User: What surface does the binder cover on this Campylobacter CZB domain-containing protein?
Target: MNLKLSGYKAILYDKFENIPDHTSCRFGKWFSSSVKDLLADNKNVIEEVSQHHQNVHNSLLKVMDVVKNEHDIKAGIATLKDVENSSKYGFEILLQAIKAVRK
Starting antibody Fv: VH: QVQLVQSGAEVKKPGASVKVSCKASGYIFTQFYMHWVRQAPGQGLEWMGYIDTGDGSTEYNQKFKDRVTMTRDTSTSTVYMELSSLRSEDTAVYYCARSATSRSSLQYWGQGTLVTVSS VL: DVVMTQSPLSLPVTLGQPASISCRSSQSLLEDDGLSTLHWFQQRPGQSPRRLIYKASFRASGVPDRFSGSGSGTDFTLKISRVEAEDVGVYYCSQTTQSPLTFGGGTKVEIK

A model of the two together, with the target as the first chain:
């Protein structure tokens, strides 16, 4: 959850926090330990959510790189939009799958 | 630690093709651009083009566009550059180099691959 | 194509003395963020190029502070405040403002 904020801090304040691996963050741990069992019958959803979550982490690492190592704020902002899109799509798919399971 | 490791030296005859590989490690392969730059013996640096390793799109220097093809394999984190219809003037060291965007500097360079074109 | 012109082509220097390399572009490298997309590379004998300076004045990670870059638009300078033996090699400027990316012809730095 606070991971996206780290991207904004980099762009606004040149503050570069560590980005954990996508399996080690709070969402990744919760998803792999709890949610995968609830959605086990829908393997395509699990893979798609996992991919969007991984894209959030990967894009945040790119934000850090272009701002810190290339001094490119425009590229940082563009990449942060990719972070927001991946987050949105991942949660939309997850919520639709939860709705289907919790009739 | 970013590493770019290129394939070994090649000796080719005029008219042949060469395919040089560049294996990347230490970063997320699909989020960066890979450029190819060549250097003839005793000469300066010449940009050949880049590939966006995320979507596979390319931009080639007009000088090479009819003879160069750049591809990538995301499963092996490897970029390939193929140069066809080789001439003796194509004898050079070929470097892969990574950039963050299509317009940012070339931060990391491979060790270079010598391609010798001789009859 | 943006033509990058370096001077001098050969620069013999005395150890411990300053060195200065000029790079001029045929077109402005100034971007709308106020920075110029002009970069400097060092190529030691037998080695790959190494990034020294990016966007005219930002020193790359691990580059000693005796290297500095300055300039904007079309006129740029790389300075070495006190030349060391390990600084021998060829120095290139490069622009990434327009395709094709282009390099200067190089400046060979030698110890006299």
């Amino acid at each position: 959850m606070n991971l996206k904020l780290s991207g904004y801090k980099a762009i606004l304040y040149d503050k570069f926090e560590n980005i954990p691996d996508h399996t080690s963050c709070r969402f990744g741990k919760w998803f792999s330990s709890s949610v995968k069992d609830l959605l086990a019958d829908n393997k395509n959803v699990i893979e798609e959510v996992s991919q969007h979550h991984q894209n959030v982490h990967n894009s945040l690492l790119k934000v850090m790189d272009v701002v810190k190592n290339e001094h490119d704020i425009k590229a940082g902002i563009a990449t942060l939009k990719d972070v927001e899109n991946s987050s949105k799509y991942g949660f939309e798919i997850l919520l639709q799958a939860i709705k289907a399971v919790r009739k | 630690q970013v590493q770019l490791v290129q394939s070994g030296a090649e000796v080719k005859k005029p008219g042949a093709s060469v395919k040089v590989s560049c294996k990347a490690s230490g970063y997320i392969f699909t989020q960066f651009y890979m450029h190819w730059v060549r250097q003839a013996p005793g000469q300066g640096l010449e940009w050949m083009g880049y590939i966006d390793t995320g979507d596979g799109s390319t931009e080639y220097n007009q000088k090479f566009k009819d003879r160069v093809t750049m591809t990538r394999d995301t499963s092996t984190s490897t970029v390939y550059m193929e140069l066809s219809s080789l001439r003796s003037e194509d004898t050079a060291v070929y470097y892969c180099a990574r950039s963050a965007t299509s317009r940012s500097s070339l931060q990391y360079w491979g060790q270079g691959t010598l391609v010798t074109v001789s009859s | 194509d943006v033509v990058m012109t370096q001077s001098p082509l050969s620069l013999p220097v005395t150890l411990g003395q300053p060195a200065s390399i000029s790079c001029r572009s045929s077109q402005s490298l100034l971007e709308d963020d106020g920075l110029s997309t002009l970069h400097w590379f060092q190529q030691r004998p037998g080695q790959s190029p190494r990034r020294l300076i990016y966007k005219a004045s930002f020193r790359a990670s691990g580059v000693p502070d005796r290297f500095s870059g300055s300039g904007s638009g079309t006129d740029f300078t790389l300075k070495i405040s006190r030349v060391e033996a390990e600084d021998v090699g060829v120095y290139y400027c490069s622009q990434t403002t327009q395709s094709p990316l282009t390099f200067g012809g190089g400046t060979k730095v030698e110890i006299k």

Model: The site of interest is a largely polar, helical surface from target Asn58 to Ala75, interrupted by a short loop at His71 and Asp72. Structures and outcomes here all come from a predictive model, with no binding measured. Numbering is sequential along each chain, and residues marked heavy or light are the antibody's. The starting design, our initial incumbent, has no reliable pose, so its contacts are unknown.

User: Do light Tyr54Arg, in the framework, and light Phe58Leu, in CDR-L2, weaken or strengthen the predicted association?

Model: They weaken it in the model. Two aromatic rings go, but the pose stays uncertain, so no contact explains the drop.

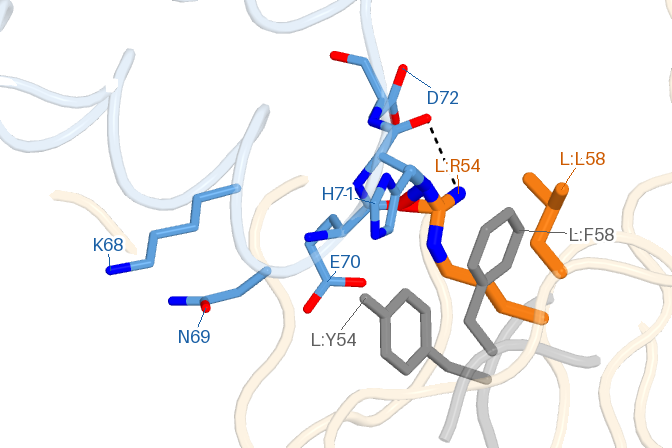
Light Tyr54Arg and Phe58Leu by target Lys68 to Asp72, with old side chains gray, new ones orange and target residues blue. Here and below, any dashes link polar atoms that lie close in one sampled model; the text follows the consensus of the predictions, so the two can differ.

User: I'm considering ordering light Asp32Asn, in CDR-L1, with light Lys55Arg, in CDR-L2. Is predicted binding better or worse?

Model: Worse, as modelled. One replacement removes a negative charge and the other keeps a positive one; neither residue can be placed reliably.

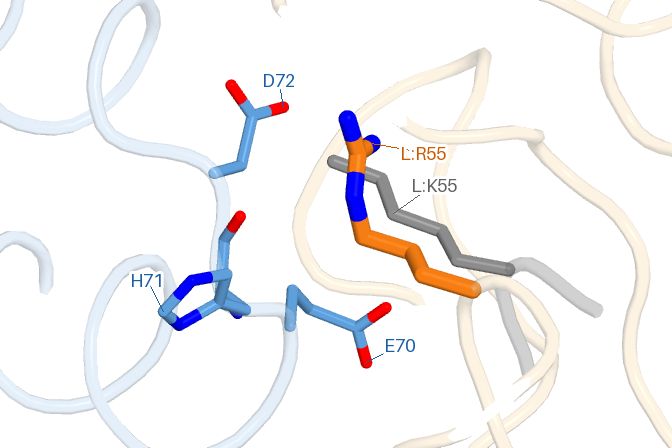
Light Lys55Arg with target Glu70, His71 and Asp72.

User: Does heavy Ser105Thr, in CDR-H3, with light Phe58Leu disrupt the modelled association?

Model: Yes, the prediction falls, again without a dependable pose. Leu58 has now featured in two setbacks, though never alone.

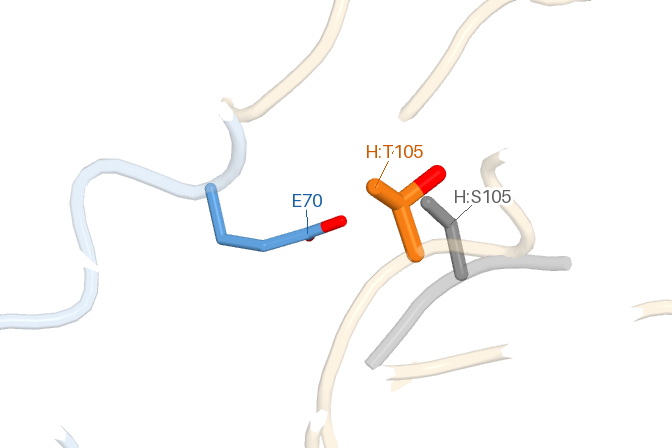
Heavy Ser105Thr with target Glu70.

User: Do light Leu35Met, in CDR-L1, and light Lys55Gly weaken or strengthen it?

Model: The computed association weakens. Glycine gives up a charge and loosens the backbone, but the unresolved complex leaves the cause open.

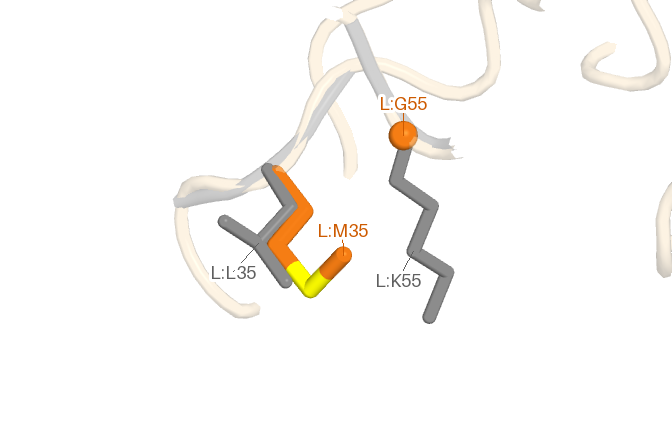
Light Lys55Gly and Leu35Met, with the old binder overlaid on the new pose and no target residue near enough to draw.

User: Would heavy Gln31Ala with heavy Phe32Thr, both in CDR-H1, be a better or worse order?

Model: Worse; predicted binding drops. Both side chains shrink, and there are still no trustworthy contacts to interpret.

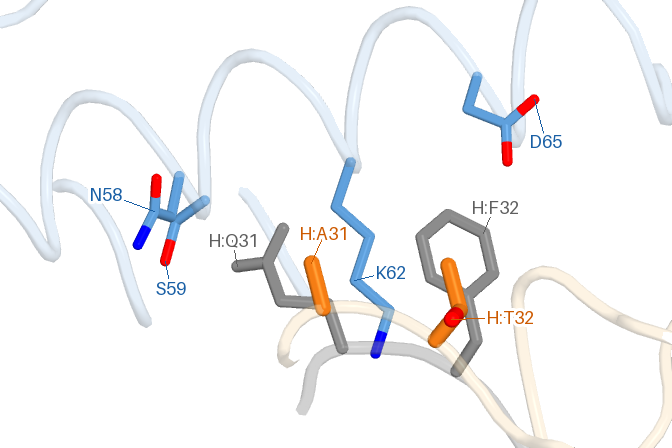
Heavy Gln31Ala and Phe32Thr with target Asn58, Ser59, Lys62 and Asp65.

User: Is association disrupted by heavy Ser104Glu, in CDR-H3, plus light Phe58Gln?

Model: Yes, according to the model. The pair adds an acid and removes a ring, and the binder's placement remains unclear.

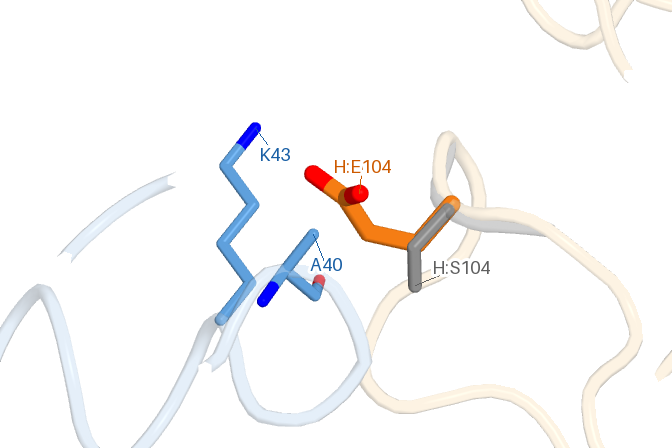
Heavy Ser104Glu with target Ala40 and Lys43, the old binder overlaid on the new pose.

User: Which way do heavy Ala100Asp, in CDR-H3, and light Tyr54Gln move the association?

Model: They are predicted to weaken it. No convincing pose explains why, and the starting design remains the incumbent.

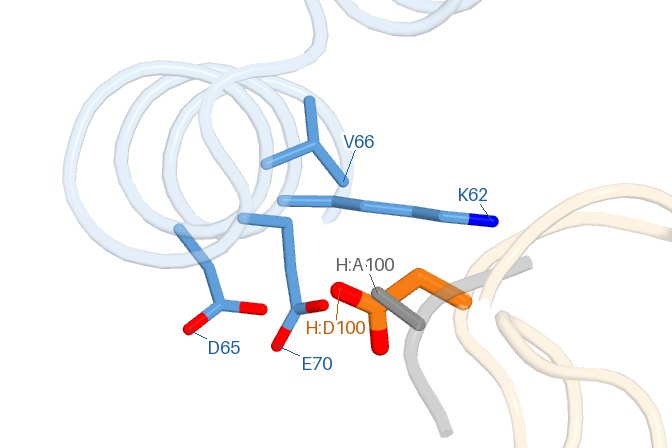
Heavy Ala100Asp with target Lys62, Asp65, Val66 and Glu70.

User: Should I expect better or worse binding from heavy Ile28Thr, in CDR-H1, with heavy Ser104Asn?

Model: Better; predicted binding improves, and both replacements enter the incumbent. A credible pose emerges, with heavy Thr28 against target Asn58, and heavy Asn104 lying along target Glu70 and hydrogen bonding to Asp72. A neutral amide can donate a hydrogen bond among acids without being repelled, which might also explain why the Glu104 variant fared poorly. Thr28 may share the credit.

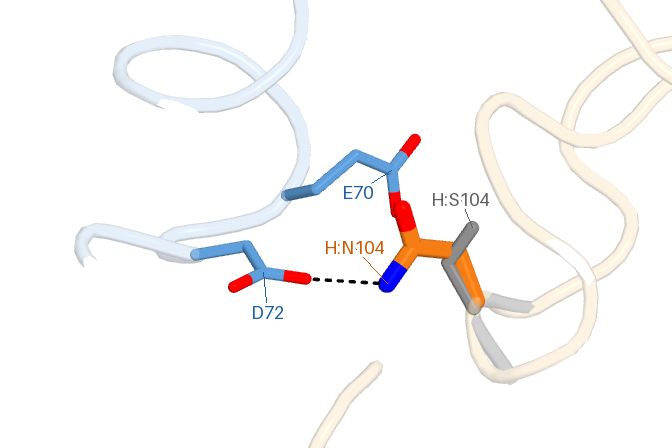
Heavy Ser104Asn with target Glu70 and Asp72.

User: Heavy Arg98, in CDR-H3, now forms a salt bridge with target Asp65, and light Leu35 grazes target His71. Do heavy Arg98Val and light Leu35Gln disrupt association?

Model: Yes, severely in the prediction, and the pose is no longer reliable. Valine cannot pair with an acid, so the missing salt bridge is a likely cause, though glutamine could contribute.

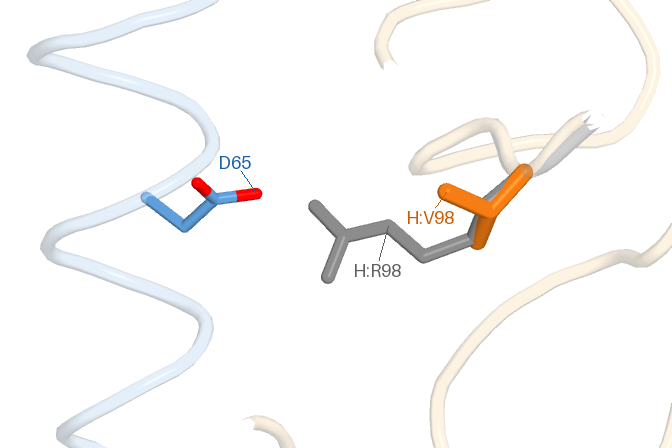
Heavy Arg98Val with target Asp65, the variant overlaid on the earlier design's pose.

User: Heavy Ser105 just brushes target Glu70, while light Phe58 rests against target His71. Do heavy Ser105Arg and light Phe58Val weaken or strengthen association?

Model: They weaken it greatly in the model, leaving no settled pose. Arginine may be too bulky here despite the nearby acid, or valine too small to cover His71. Every variant lacking Phe58 has fallen behind, always with a second replacement.

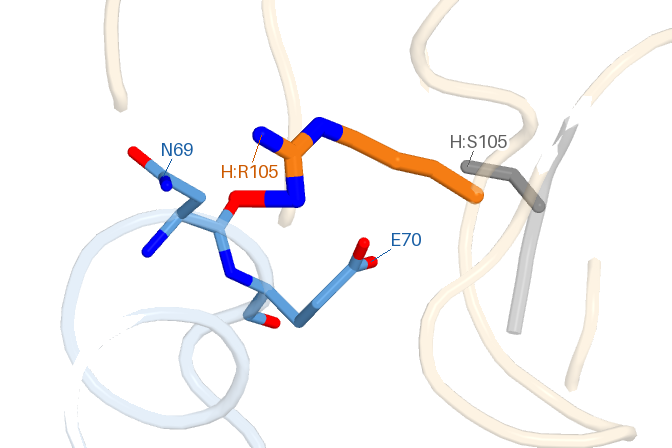
Heavy Ser105Arg with target Asn69 and Glu70.

User: Heavy Gln107, in CDR-H3, skims target Asp65, Asn69 and Glu70, and light Leu35 still only grazes His71. Is heavy Gln107Leu with light Leu35Phe better or worse to order?

Model: Much better; predicted binding rises sharply, making this the incumbent. Heavy Leu107 settles against target Asn69 and light Phe35 against target His71. Elsewhere, heavy Phe32 gains contact with target Lys62, while light Tyr54 leaves His71. Turning glancing contacts into close ones probably helps, and a flat ring suits a histidine neighbor, but the two effects cannot be separated.

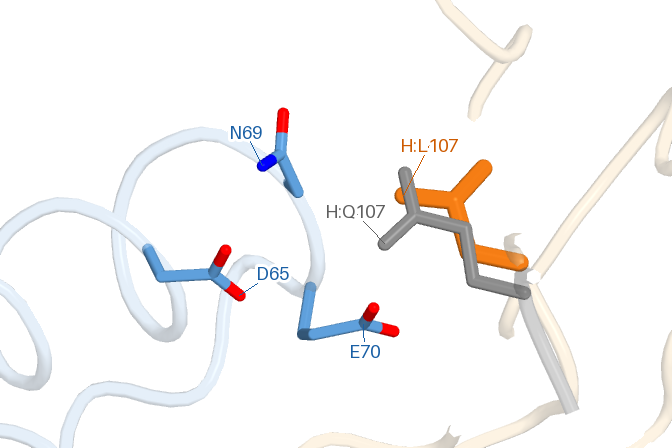
Heavy Gln107Leu with target Asp65, Asn69 and Glu70.

User: With heavy Leu107 on target Asn69 and light Asp32 in a salt bridge to target Lys74, do heavy Leu107Phe and light Asp32Asn disrupt association?

Model: Yes, the predicted loss is large, and the pose becomes doubtful. A rigid ring may not fit where leucine does, and asparagine lacks the charge to pair with Lys74. Either could be responsible.

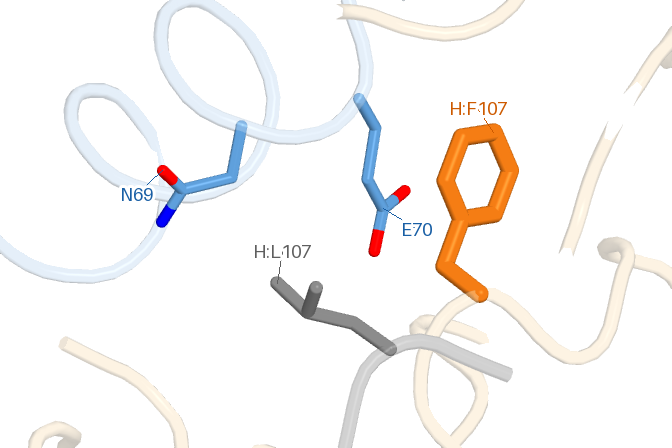
Heavy Leu107Phe with target Asn69 and Glu70.

User: Heavy Phe32 lies against target Lys62 and Asp65, and heavy Leu107 against Asn69. Do heavy Phe32Tyr and Leu107Arg weaken or strengthen association?

Model: They strengthen the modelled association, and both are carried forward. Heavy Tyr32 keeps the ring's contacts and adds a hydrogen bond to target Asp65. Heavy Arg107 stays against Asn69 and forms a salt bridge with Asp65. Each seems to preserve the packing while offering that acid a polar partner, though neither is tested alone.

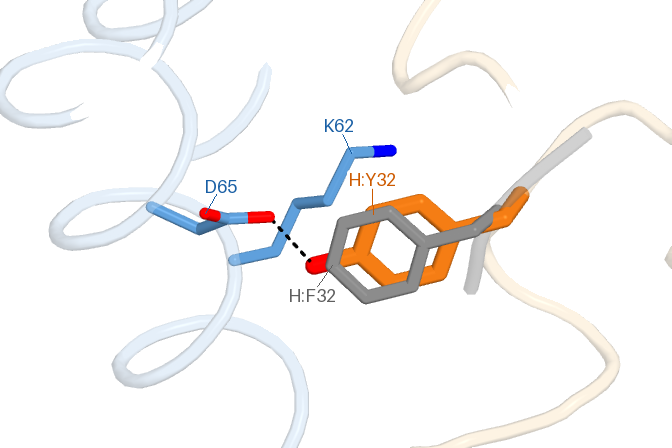
Heavy Phe32Tyr with target Lys62 and Asp65.

User: Heavy Tyr32 has those contacts with target Lys62 and Asp65, and light Phe35 leans on target His71. Would heavy Tyr32Asp with light Phe35Leu bind better or worse?

Model: Worse, by prediction. Heavy Asp32 makes no lasting target contact, and light Leu35 hardly reaches His71. Heavy Arg107 gains a salt bridge to target Glu70, but heavy Arg98 loses its own to Asp65. Both new side chains probably cover too little surface, and Asp65 may repel the added acid.

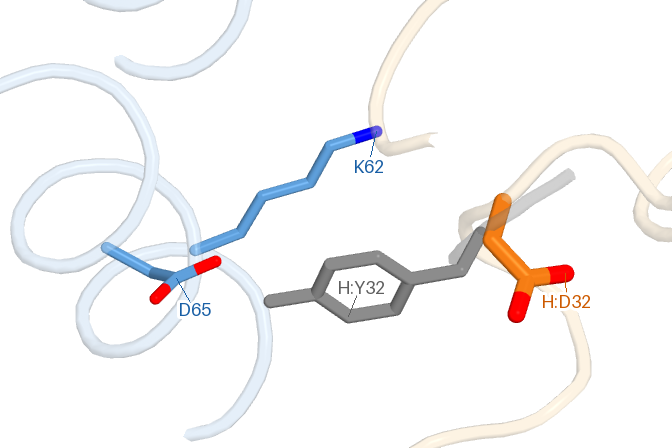
Heavy Tyr32Asp with target Lys62 and Asp65.

User: Heavy Thr28 sits against target Asn58, with heavy Tyr32 still on Lys62 and Asp65. Do heavy Thr28Leu and Tyr32Trp disrupt association?

Model: Yes, the computed association declines. Both new residues touch the same partners, but tryptophan lacks tyrosine's hydrogen bond to target Asp65. Heavy Gln31 also loses its packing against target Lys62, and heavy Arg98 its salt bridge to Asp65. The extra bulk may unsettle these neighbors.

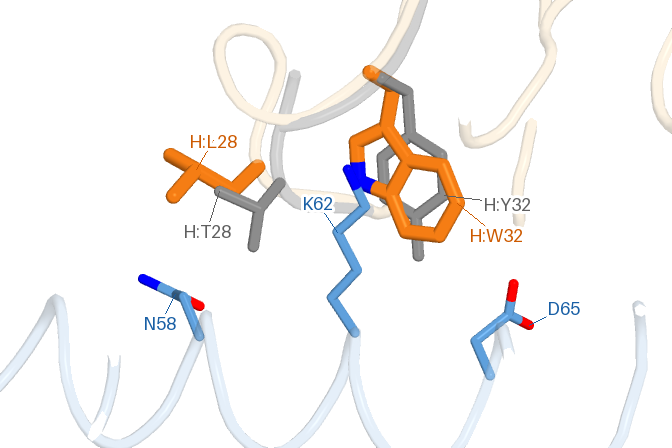
Heavy Tyr32Trp and Thr28Leu with target Asn58, Lys62 and Asp65.

User: Heavy Thr28 contacts target Asn58, and heavy Thr101, in CDR-H3, brushes target Asp72 and Ala75. Do heavy Thr28Ala and Thr101Asn weaken or strengthen association?

Model: Neither; the prediction is about level, so the incumbent stays. Heavy Ala28 still meets Asn58 and heavy Asn101 hydrogen bonds to Asp72, while heavy Gln31 no longer packs against target Lys62. Gain and loss may cancel, and position 28 appears to manage without a hydroxyl.

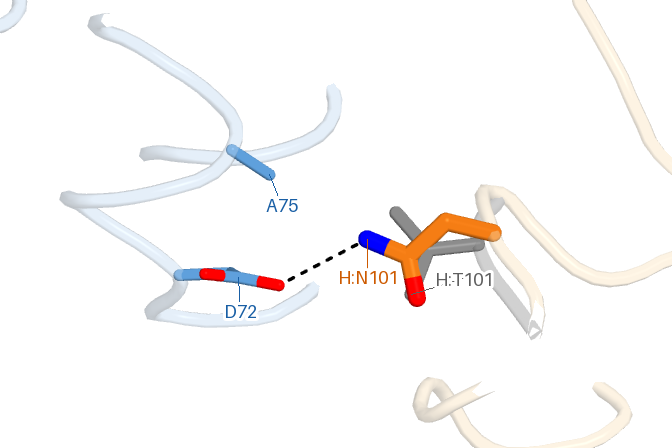
Heavy Thr101Asn with target Asp72 and Ala75.

User: Heavy Arg107 pairs with target Asp65 and lies along Asn69; light Lys55 hydrogen bonds to the backbone of target His71. Is heavy Arg107His with light Lys55Tyr a better or worse order?

Model: Far worse; predicted binding drops steeply, and no pose is convincing. Histidine is shorter than arginine and mostly neutral, while tyrosine may miss the backbone that flexible lysine reaches. Since leucine is accepted at heavy 107 without a charge, ring shape or the loss of Lys55 may matter more than the salt bridge.

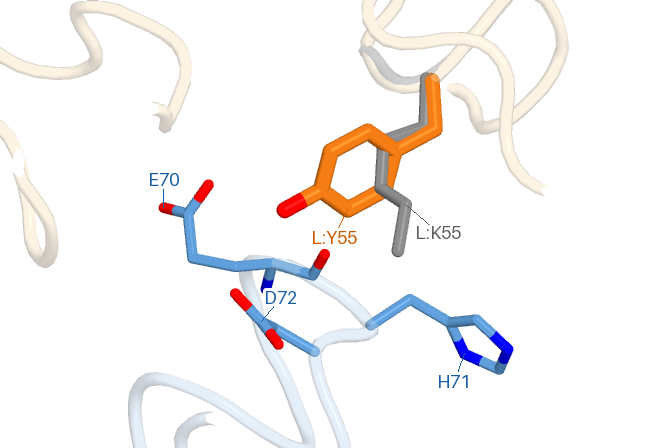
Light Lys55Tyr with target Glu70, His71 and Asp72, the variant overlaid on the earlier design's pose.

User: Heavy Thr101 lightly touches target Asp72 and Ala75, and light Tyr54 covers target Asn69 and Glu70. Do heavy Thr101Leu and light Tyr54Arg disrupt association?

Model: Yes, it is predicted to suffer, despite new contacts. Heavy Leu101 nestles against target Ala75 and Ala78. Light Arg54 forms salt bridges with target Glu70 and Asp72, leans on Asp72 and hydrogen bonds to the Glu70 backbone. Heavy Arg107 also pairs with Glu70, and light Glu31 with target Lys74.

However, packing is lost between heavy Tyr32 and target Asp65, heavy Asn104 and Glu70, and heavy Arg107 and Asn69. Exposed salt bridges compete with water and may not repay that loss of fit.

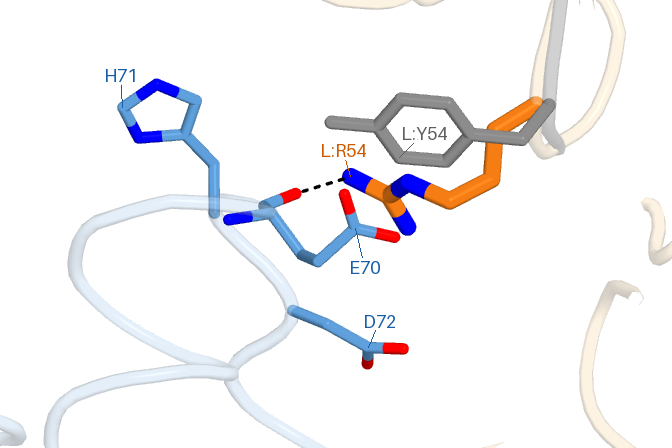
Light Tyr54Arg with target Glu70, His71 and Asp72, the old binder overlaid on the new pose.

User: Which design comes out best overall?

Model: The incumbent carrying heavy Ile28Thr, Phe32Tyr, Ser104Asn and Gln107Arg, plus light Leu35Phe. It is predicted to bind far better than the start, with moderate confidence in the interface.
Final sequences: VH: QVQLVQSGAEVKKPGASVKVSCKASGYTFTQYYMHWVRQAPGQGLEWMGYIDTGDGSTEYNQKFKDRVTMTRDTSTSTVYMELSSLRSEDTAVYYCARSATSRNSLRYWGQGTLVTVSS VL: DVVMTQSPLSLPVTLGQPASISCRSSQSLLEDDGFSTLHWFQQRPGQSPRRLIYKASFRASGVPDRFSGSGSGTDFTLKISRVEAEDVGVYYCSQTTQSPLTFGGGTKVEIK

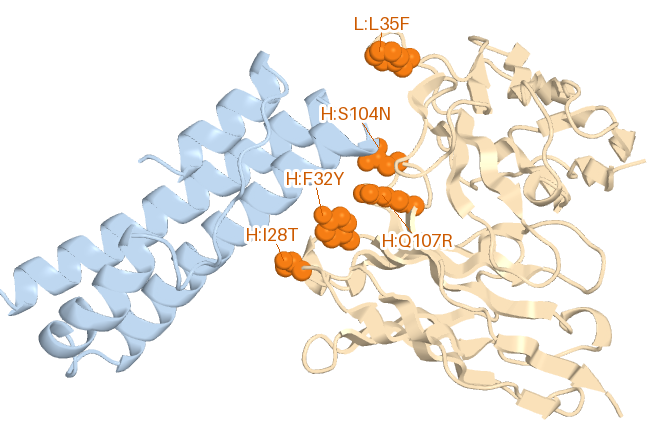
The whole final complex, with the target pale blue, the binder pale orange and side chains that differ from the start as orange spheres.

User: What does this target want from a binder?

Model: Along the helix, the predictions favor surrounding target Asp65 with donors and positive charge: tyrosine at heavy 32 and arginines at heavy 98 and 107, the latter also resting on Asn69. Heavy Gln31 lies against target Asn58 and Lys62 and hydrogen bonds to Ser59, while the backbones of heavy Gln31 and Ala100 bond to Lys62. A small residue at heavy 28 appears sufficient beside Asn58.

Around the loop, they favor phenylalanines at light 35 and 58 against target His71, light Lys55 reaching its backbone, and a neutral amide at heavy 104 for Glu70 and Asp72. The framework contributes too: light Tyr54 covers Asn69 and Glu70, and light Arg51 bonds to the Asn69 backbone and pairs with Glu70.

They disfavor acids at heavy 32, 100 and 104, rings at heavy 107, tryptophan at heavy 32, losing heavy Arg98 or light Lys55, and trading the light chain's contacting rings for smaller or charged residues. Because every step pairs two replacements, each preference is an inference, but the predictions lean toward adding polar bonds where the existing packing survives.